The target is a DUF6150 family protein from Flavobacteriales.

Target sequence: MAKVFVVQKERDAKVKIFNCQKERDADLHFFKVEKDRDAKGDALWYFVEKERDATVNVFWVDKERDADVKVFKVDKERNAKWNKSNSWTARLG

Starting minibinder sequence: DNLSPREKRIQRLRQRMINELIDILIHSSHMGSKAKVIFEVLESGYTKKKEKELKKLIAEYAKGKEKLSEKEWKKMEKKVLKRAKELAKEN

Structure prediction before any mutation:
């Protein structure tokens, strides 16, 4: 699970993420939940409005080579998963 | 937290727009550049007019990206960023 705050500057981010166009290219398939309390389980993300509420600060990058983690948004909770665990799994849930 | 009340309000609006961006732009490329548009527009403040125009800019990005080459995308990005900078000055 993660409570994600999107930052404006790369230096303020703990993790740089790249939005994949294809499901198979991503390290993480995340499901976006609409309520804080629903972010319970692996690969479930809630985007917070306040930095103090976040478990992780992220910066969106345009290029795969610049990212720490490649992500793909899925539309069903049951499809949310890590395709390959790595050192970032603890930070991104 | 070392942000003023005005800065906190702008931050909340940015995050709300990022959430809308994510919902609209599922599986699109160049998410960083698209998020940058939101940051550019809201850097100086918020109005209802800015929100409406920002939603139009985001929708324009979403509509175009699926069929554009990298070269065409860069042209569209330049136009959208120019418009975003103009909107930022309207505060």
């Amino acid at each position: 699970m993660a409570k994600v705050f999107v930052v404006q500057k790369e230096r303020d981010a703990k993790v740089k993420i790249f939005n994949c166009q294809k499901e198979r290219d991503a390290d993480l398939h995340f499901f976006k939940v609409e309520k804080d309390r629903d972010a319970k389980g692996d690969a479930l993300w809630y985007f917070v409005e306040k930095e103090r509420d976040a478990t992780v600060n992220v910066f969106w990058v345009d290029k795969e080579r610049d990212a720490d983690v490649k992500v793909f948004k899925v539309d069903k909770e049951r499809n949310a998963k890590w395709n390959k665990s790595n050192s970032w799994t603890a930070r991104l849930g | 937290d070392n942000l003023s009340p005005r800065e906190k309000r702008i931050q909340r609006l940015r995050q709300r727009m990022i959430n809308e961006l994510i919902d609209i732009l599922i599986h699109s490329s160049h998410m960083g550049s698209k998020a940058k548009v939101i940051f550019e527009v809201l850097e100086s403040g918020y109005t209802k007019k800015k929100e409406k125009e920002l939603k139009k800019l985001i929708a324009e990005y979403a509509k175009g990206k699926e069929k554009l080459s990298e070269k065409e995308w860069k042209k569209m990005e330049k136009k959208v960023l120019k418009r975003a900078k103009e909107l930022a000055k309207e505060n």

All structures and binding effects described here are computed, not measured.

## Step 1: Positions 28, 29 and 39

Binder Ser28 makes a backbone hydrogen bond to target Asn19, Ser29 grazes target Gln21, and Phe39 rests on target Val7 and Gln8. What follows from changing serine 28 to alanine, serine 29 to leucine and phenylalanine 39 to glutamine?

Prediction: The variant greatly underperforms in silico, with no reliable pose. Lost aromatic packing may contribute, but no replacement is tested alone.

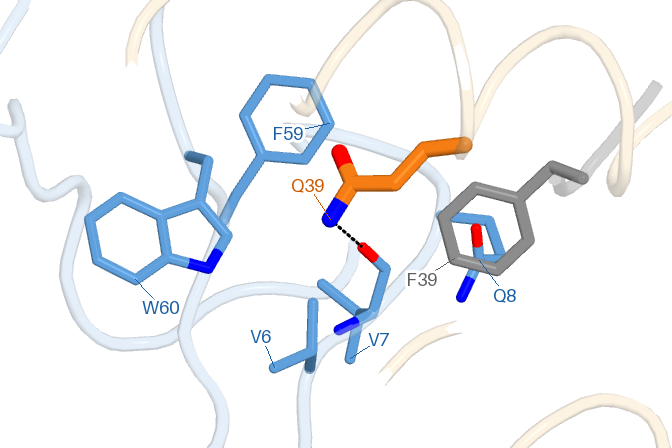
Phenylalanine 39 to glutamine near target Val7 and Gln8, with the old side chain gray, the new one orange and target residues blue. Dashes in these pictures mark polar contacts in a single prediction; the text goes by what most predictions agree on, which may be fewer bonds.

## Step 2: Positions 12, 28 and 39

Binder Arg12 brushes target Glu49 and Lys50. What about arginine 12 to lysine, plus serine 28 to asparagine beside target Asn19 and phenylalanine 39 to lysine on target Val7 and Gln8?

Prediction: Binding is predicted to weaken sharply, and placement is uncertain. A charge may suit the nonpolar Val7 poorly. The starting design remains the running best.

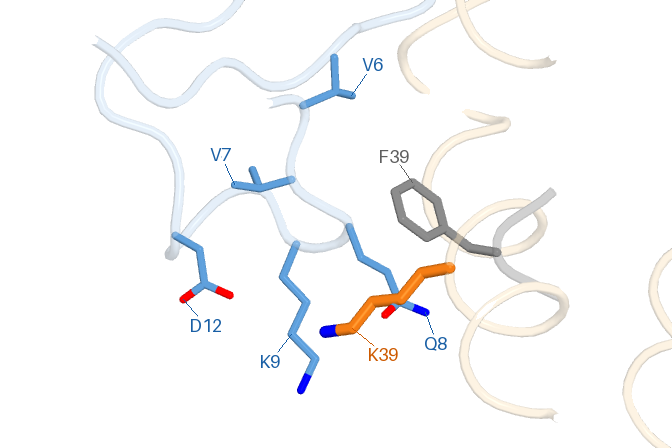
Phenylalanine 39 to lysine, overlaid on the earlier pose, near target Val6, Val7 and Gln8.

## Step 3: Positions 22, 26 and 28

Binder Ile22, in the first helix, lies against target Lys32, Phe47 and Lys73. In the following loop, Ile26 meets target Lys73 and Ser28 bonds to target Asn19. How do isoleucine 22 to leucine, isoleucine 26 to proline and serine 28 to glutamine fare?

Prediction: Together they outperform the start in silico and are carried forward. Leu22 additionally reaches target Phe30 and Trp60, Pro26 grazes target Asn19, and Gln28 has no lasting contact. Binder Asn19 gains a hydrogen bond to target Lys32. Leucine may fit the aromatic patch better, though proline could also help by stiffening the loop.

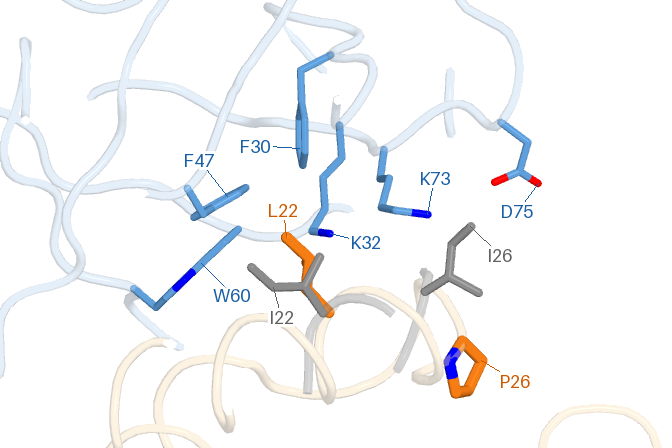
Isoleucine 22 to leucine and isoleucine 26 to proline, with target Phe30, Phe47, Trp60 and Lys73.

## Step 4: Positions 22, 27 and 31

Binder Leu22 occupies that patch, His27 touches target Gln21 and Phe72 and bonds to Lys73's backbone, and binder Met31 covers target Asn19 and Trp60. What comes of leucine 22 to tryptophan, histidine 27 to glutamine and methionine 31 to tryptophan?

Prediction: The set is computed to be highly unfavorable, yielding no dependable pose. Two bulky rings may overcrowd the area around target Trp60.

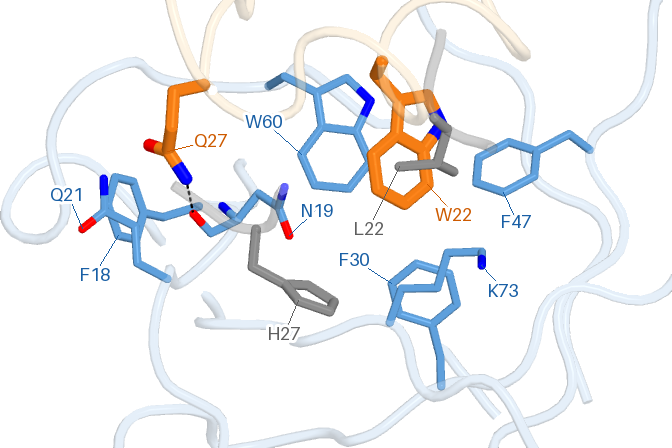
Leucine 22 to tryptophan and histidine 27 to glutamine, with target Gln21, Phe47 and Trp60.

## Step 5: Position 11

Binder Gln11, in the first helix, leans on target Phe5. What does glutamine 11 to aspartate do?

Prediction: It is predicted to weaken binding. Asp11 scarcely reaches Phe5, and its charge may be unwelcome near target Glu49 and Glu51.

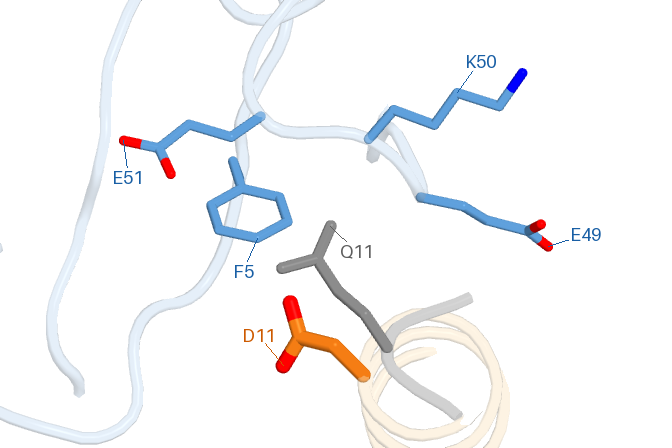
Glutamine 11 to aspartate, with target Phe5, Glu49 and Glu51.

## Step 6: Positions 23, 27 and 39

Binder Asp23 forms a salt bridge with target Lys32, close to Glu34. What if aspartate 23 to tyrosine accompanies histidine 27 to methionine at target Phe72 and phenylalanine 39 to histidine at target Val6 through Gln8?

Prediction: This underperforms badly in silico and cannot be placed reliably. Losing the salt bridge and making position 39 more polar are plausible causes.

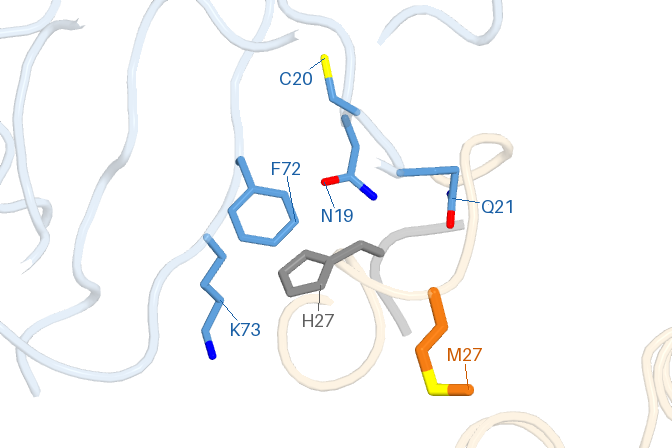
Histidine 27 to methionine, with target Gln21, Phe72 and Lys73.

## Step 7: Positions 14, 19 and 32

Binder Arg14 skims target Phe5, while binder Asn19 and Gly32 hydrogen-bond to target Lys32 and Asp62, respectively. How do arginine 14 to isoleucine, asparagine 19 to aspartate and glycine 32 to tyrosine compare?

Prediction: Computed binding is about unchanged, so the running best stays. Tyr32 keeps its backbone bond and adds packing against target Phe59 and Trp60. Asp19 pairs with target Lys32, but repulsion from target Glu34 may offset the gains.

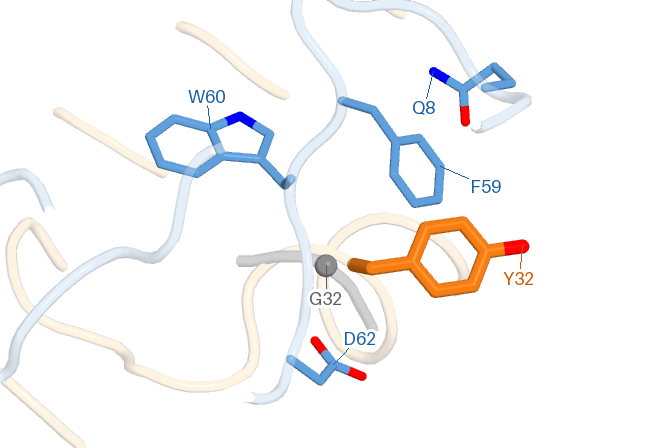
Glycine 32 to tyrosine, with target Phe59, Trp60 and Asp62.

## Step 8: Position 27

Binder His27 contacts target Gln21, Phe72 and Lys73. What does histidine 27 to asparagine do?

Prediction: It is roughly neutral in silico and is not kept. Asn27 retains only the Phe72 contact, suggesting that the others contribute little.

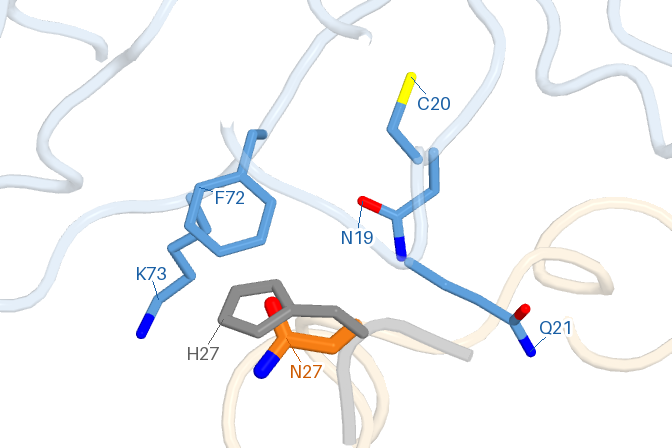
Histidine 27 to asparagine, with target Gln21, Phe72 and Lys73.

## Step 9: Position 29

In the running best's loop, Ser29 bonds through its backbone to target Asn19. What about serine 29 to asparagine?

Prediction: The replacement is predicted to strengthen binding and joins the running best. Asn29 settles against target Phe18 and Gln21 and hydrogen-bonds to the latter's backbone, probably because its amide reaches farther than serine's hydroxyl.

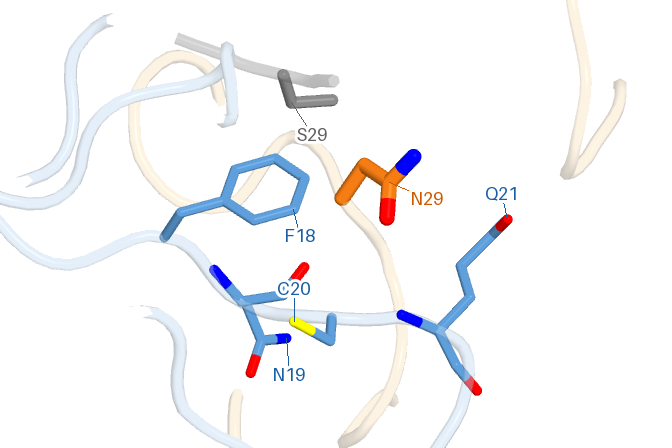
Serine 29 to asparagine, with the old binder overlaid on the new pose, near target Phe18 and Gln21.

## Step 10: Position 35

Binder Ala35, in the second helix, has no persistent target contact. How does alanine 35 to threonine fare?

Prediction: It is computed to be unfavorable. Thr35 meets target Trp60, but binder Asn29 loses its Phe18 packing and Gln21 bond, and binder His30 leaves target Asp62. The branched side chain may nudge the loop aside.

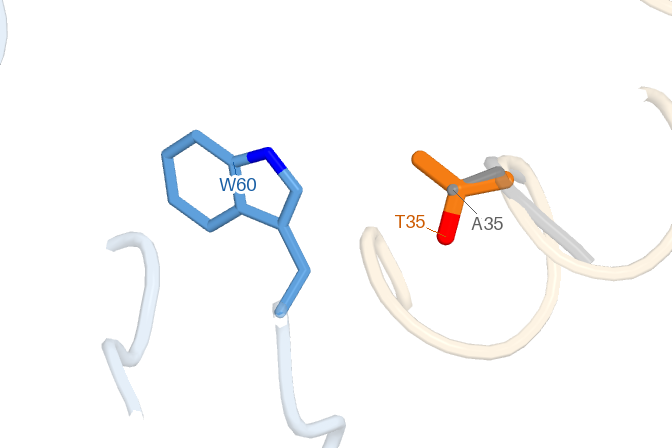
Alanine 35 to threonine beside target Trp60.

## Step 11: Positions 30, 39 and 68

Binder His30 rests on target Asp62, Phe39 covers target Val7 and Gln8, and Leu68 has no regular target partner. What results from histidine 30 to phenylalanine, phenylalanine 39 to methionine and leucine 68 to isoleucine?

Prediction: Binding is predicted to weaken greatly. Phe30 disengages and Met39 only grazes Gln8. These losses seem to outweigh new bonds from binder Arg14 to the target backbone.

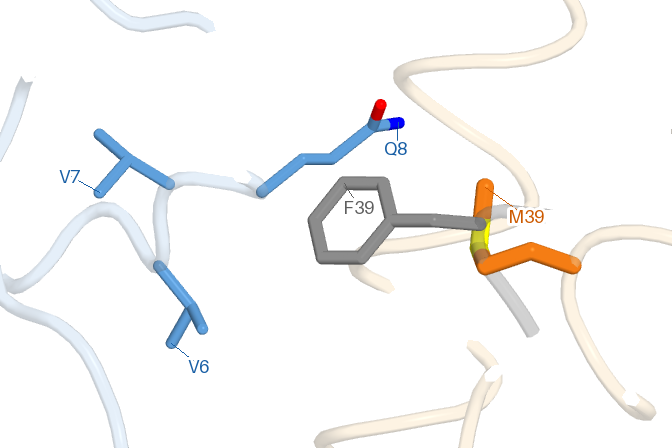
Phenylalanine 39 to methionine, with target Val6, Val7 and Gln8.

## Step 12: Positions 22, 31 and 77

Binder Leu22 touches target Phe30 and Phe47, Met31 covers target Asn19 and Trp60, and Glu77 lies near the like-charged target Asp62. What about leucine 22 to aspartate, methionine 31 to phenylalanine and glutamate 77 to lysine?

Prediction: The variant severely underperforms in silico, and no trustworthy pose emerges. Burying a carboxylate among aromatic rings is a likely cost.

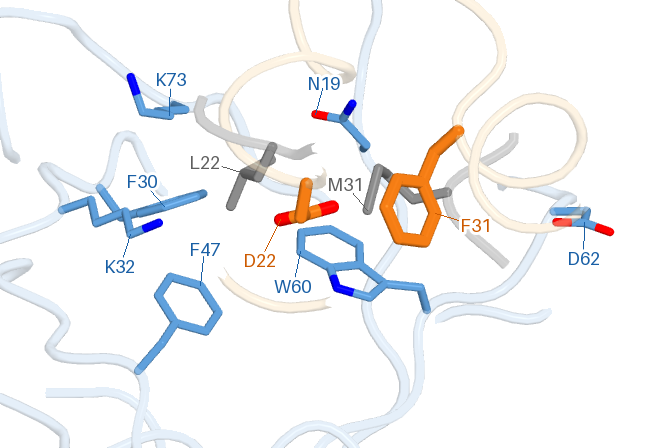
Leucine 22 to aspartate and methionine 31 to phenylalanine, with target Phe30, Phe47 and Trp60.

## Step 13: Position 11

Binder Gln11 still lies on target Phe5. What does glutamine 11 to arginine do?

Prediction: It is computed to be unfavorable. Arg11 keeps that packing, while distant binder Asn29 loses its bond to target Gln21. The local contacts do not explain the result.

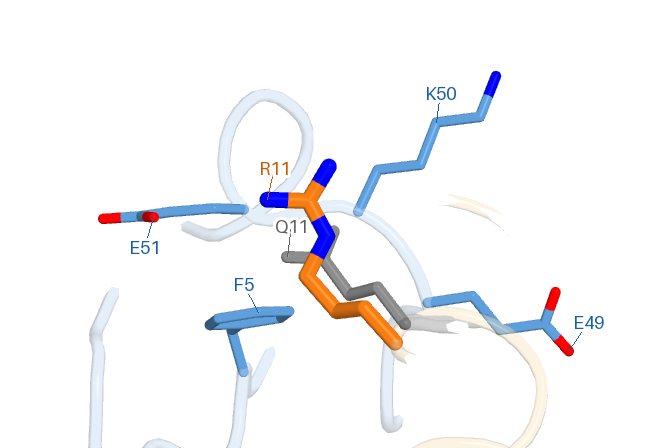
Glutamine 11 to arginine, with target Phe5, Glu49 and Lys50.

## Step 14: Positions 19, 70 and 73

Binder Asn19 contacts target Lys32 and Phe47. In the binder's fourth helix, Glu70 and Trp73 skim target Lys63 and Asp62. How do asparagine 19 to aspartate, glutamate 70 to tryptophan and tryptophan 73 to phenylalanine fare?

Prediction: They are predicted to weaken binding substantially. The binder shifts, Asp19 hardly reaches Lys32, and neither new ring engages the target. Since Asp19 is tolerated in step 7, the fourth-helix replacements may contribute.

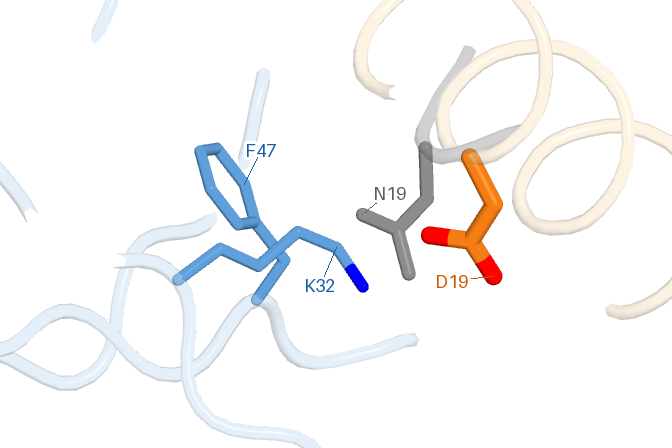
Asparagine 19 to aspartate, with target Lys32 and Phe47.

## Step 15: Positions 15, 28 and 35

Binder Gln15 touches target Phe5 and Glu49 and bonds to Val6's backbone. Binder Gln28's backbone now bonds to target Asn19, and Ala35 lacks a steady partner. What follows from glutamine 15 to asparagine, glutamine 28 to serine and alanine 35 to threonine?

Prediction: The combination far outperforms the running best in silico and takes its place. Asn15 keeps only Glu49, Ser28 retains the backbone bond, and binder Asp1 gains a salt bridge with target Arg52. Thr35, unfavorable alone, now merely brushes target Trp60. The binder may seat more comfortably, but no single replacement can be credited.

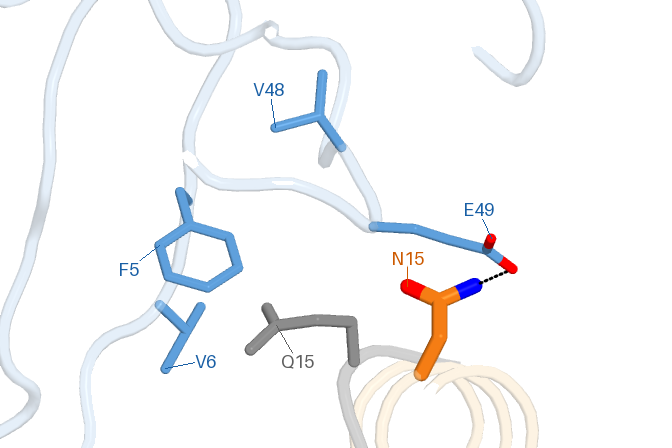
Glutamine 15 to asparagine, with target Phe5, Val6 and Glu49.

## Step 16: Positions 11, 14 and 29

Binder Gln11 now grazes target Glu49 and Lys50, Arg14 skims target Phe5 and Glu49, and Asn29 bonds to target Gln21. What about glutamine 11 to arginine, arginine 14 to leucine and asparagine 29 to glycine?

Prediction: The set underperforms in silico. Arg11 meets target Phe5 and pairs with Glu51, but the pose moves, Gly29 nearly loses Gln21, and binder Asp1 parts from target Arg52. The losses appear to outweigh the new salt bridge.

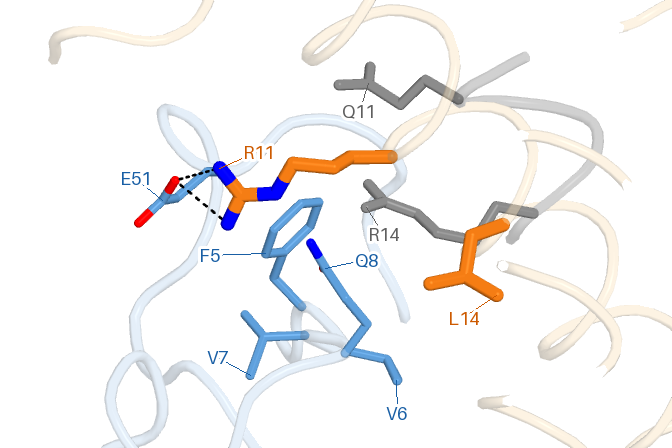
Glutamine 11 to arginine and arginine 14 to leucine, with the old binder overlaid on the new pose, near target Phe5 and Glu51.

## What the predictions favor

The best design comes from step 15. It far outperforms the start in silico and has a confidently modelled interface.

Final sequence: DNLSPREKRIQRLRNRMINELLDILPHSNHMGSKTKVIFEVLESGYTKKKEKELKKLIAEYAKGKEKLSEKEWKKMEKKVLKRAKELAKEN

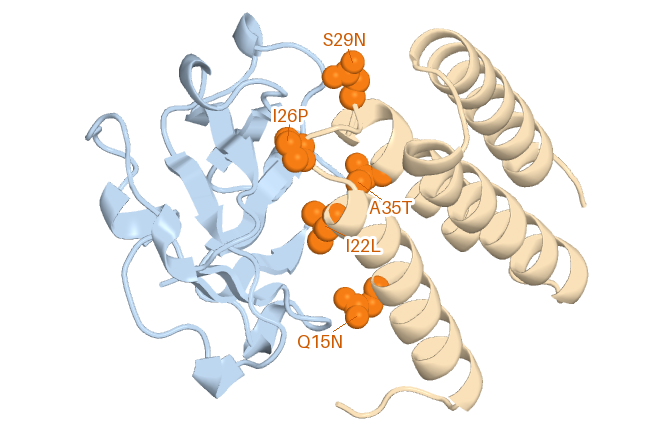
The final complex, with the target pale blue, the binder pale orange and side chains that differ from the start as orange spheres.

The predictions favor nonpolar binder side chains at the main packing sites: Leu22 on target Phe47 and Trp60, Met31 on Trp60, Ile18 on Val6, and aromatic Phe39 across Val6 through Gln8. Around these, they favor an amide at binder position 29 for target Gln21, and aspartates at 1 and 23 for target Arg52 and Lys32. Binder positions 26 to 28 and 31 to 33 supply backbone hydrogen bonds to target Asn19, Gln21 and Asp62. Binder Asn15, Ser28 and Thr35 are favored as a set, and only Asn29 shows a benefit in isolation.

The predictions disfavor aspartate or arginine at binder position 11. They also argue against replacing Phe39, putting charge or great bulk at 22, and placing aromatic rings at 31, although this evidence comes only from combined replacements.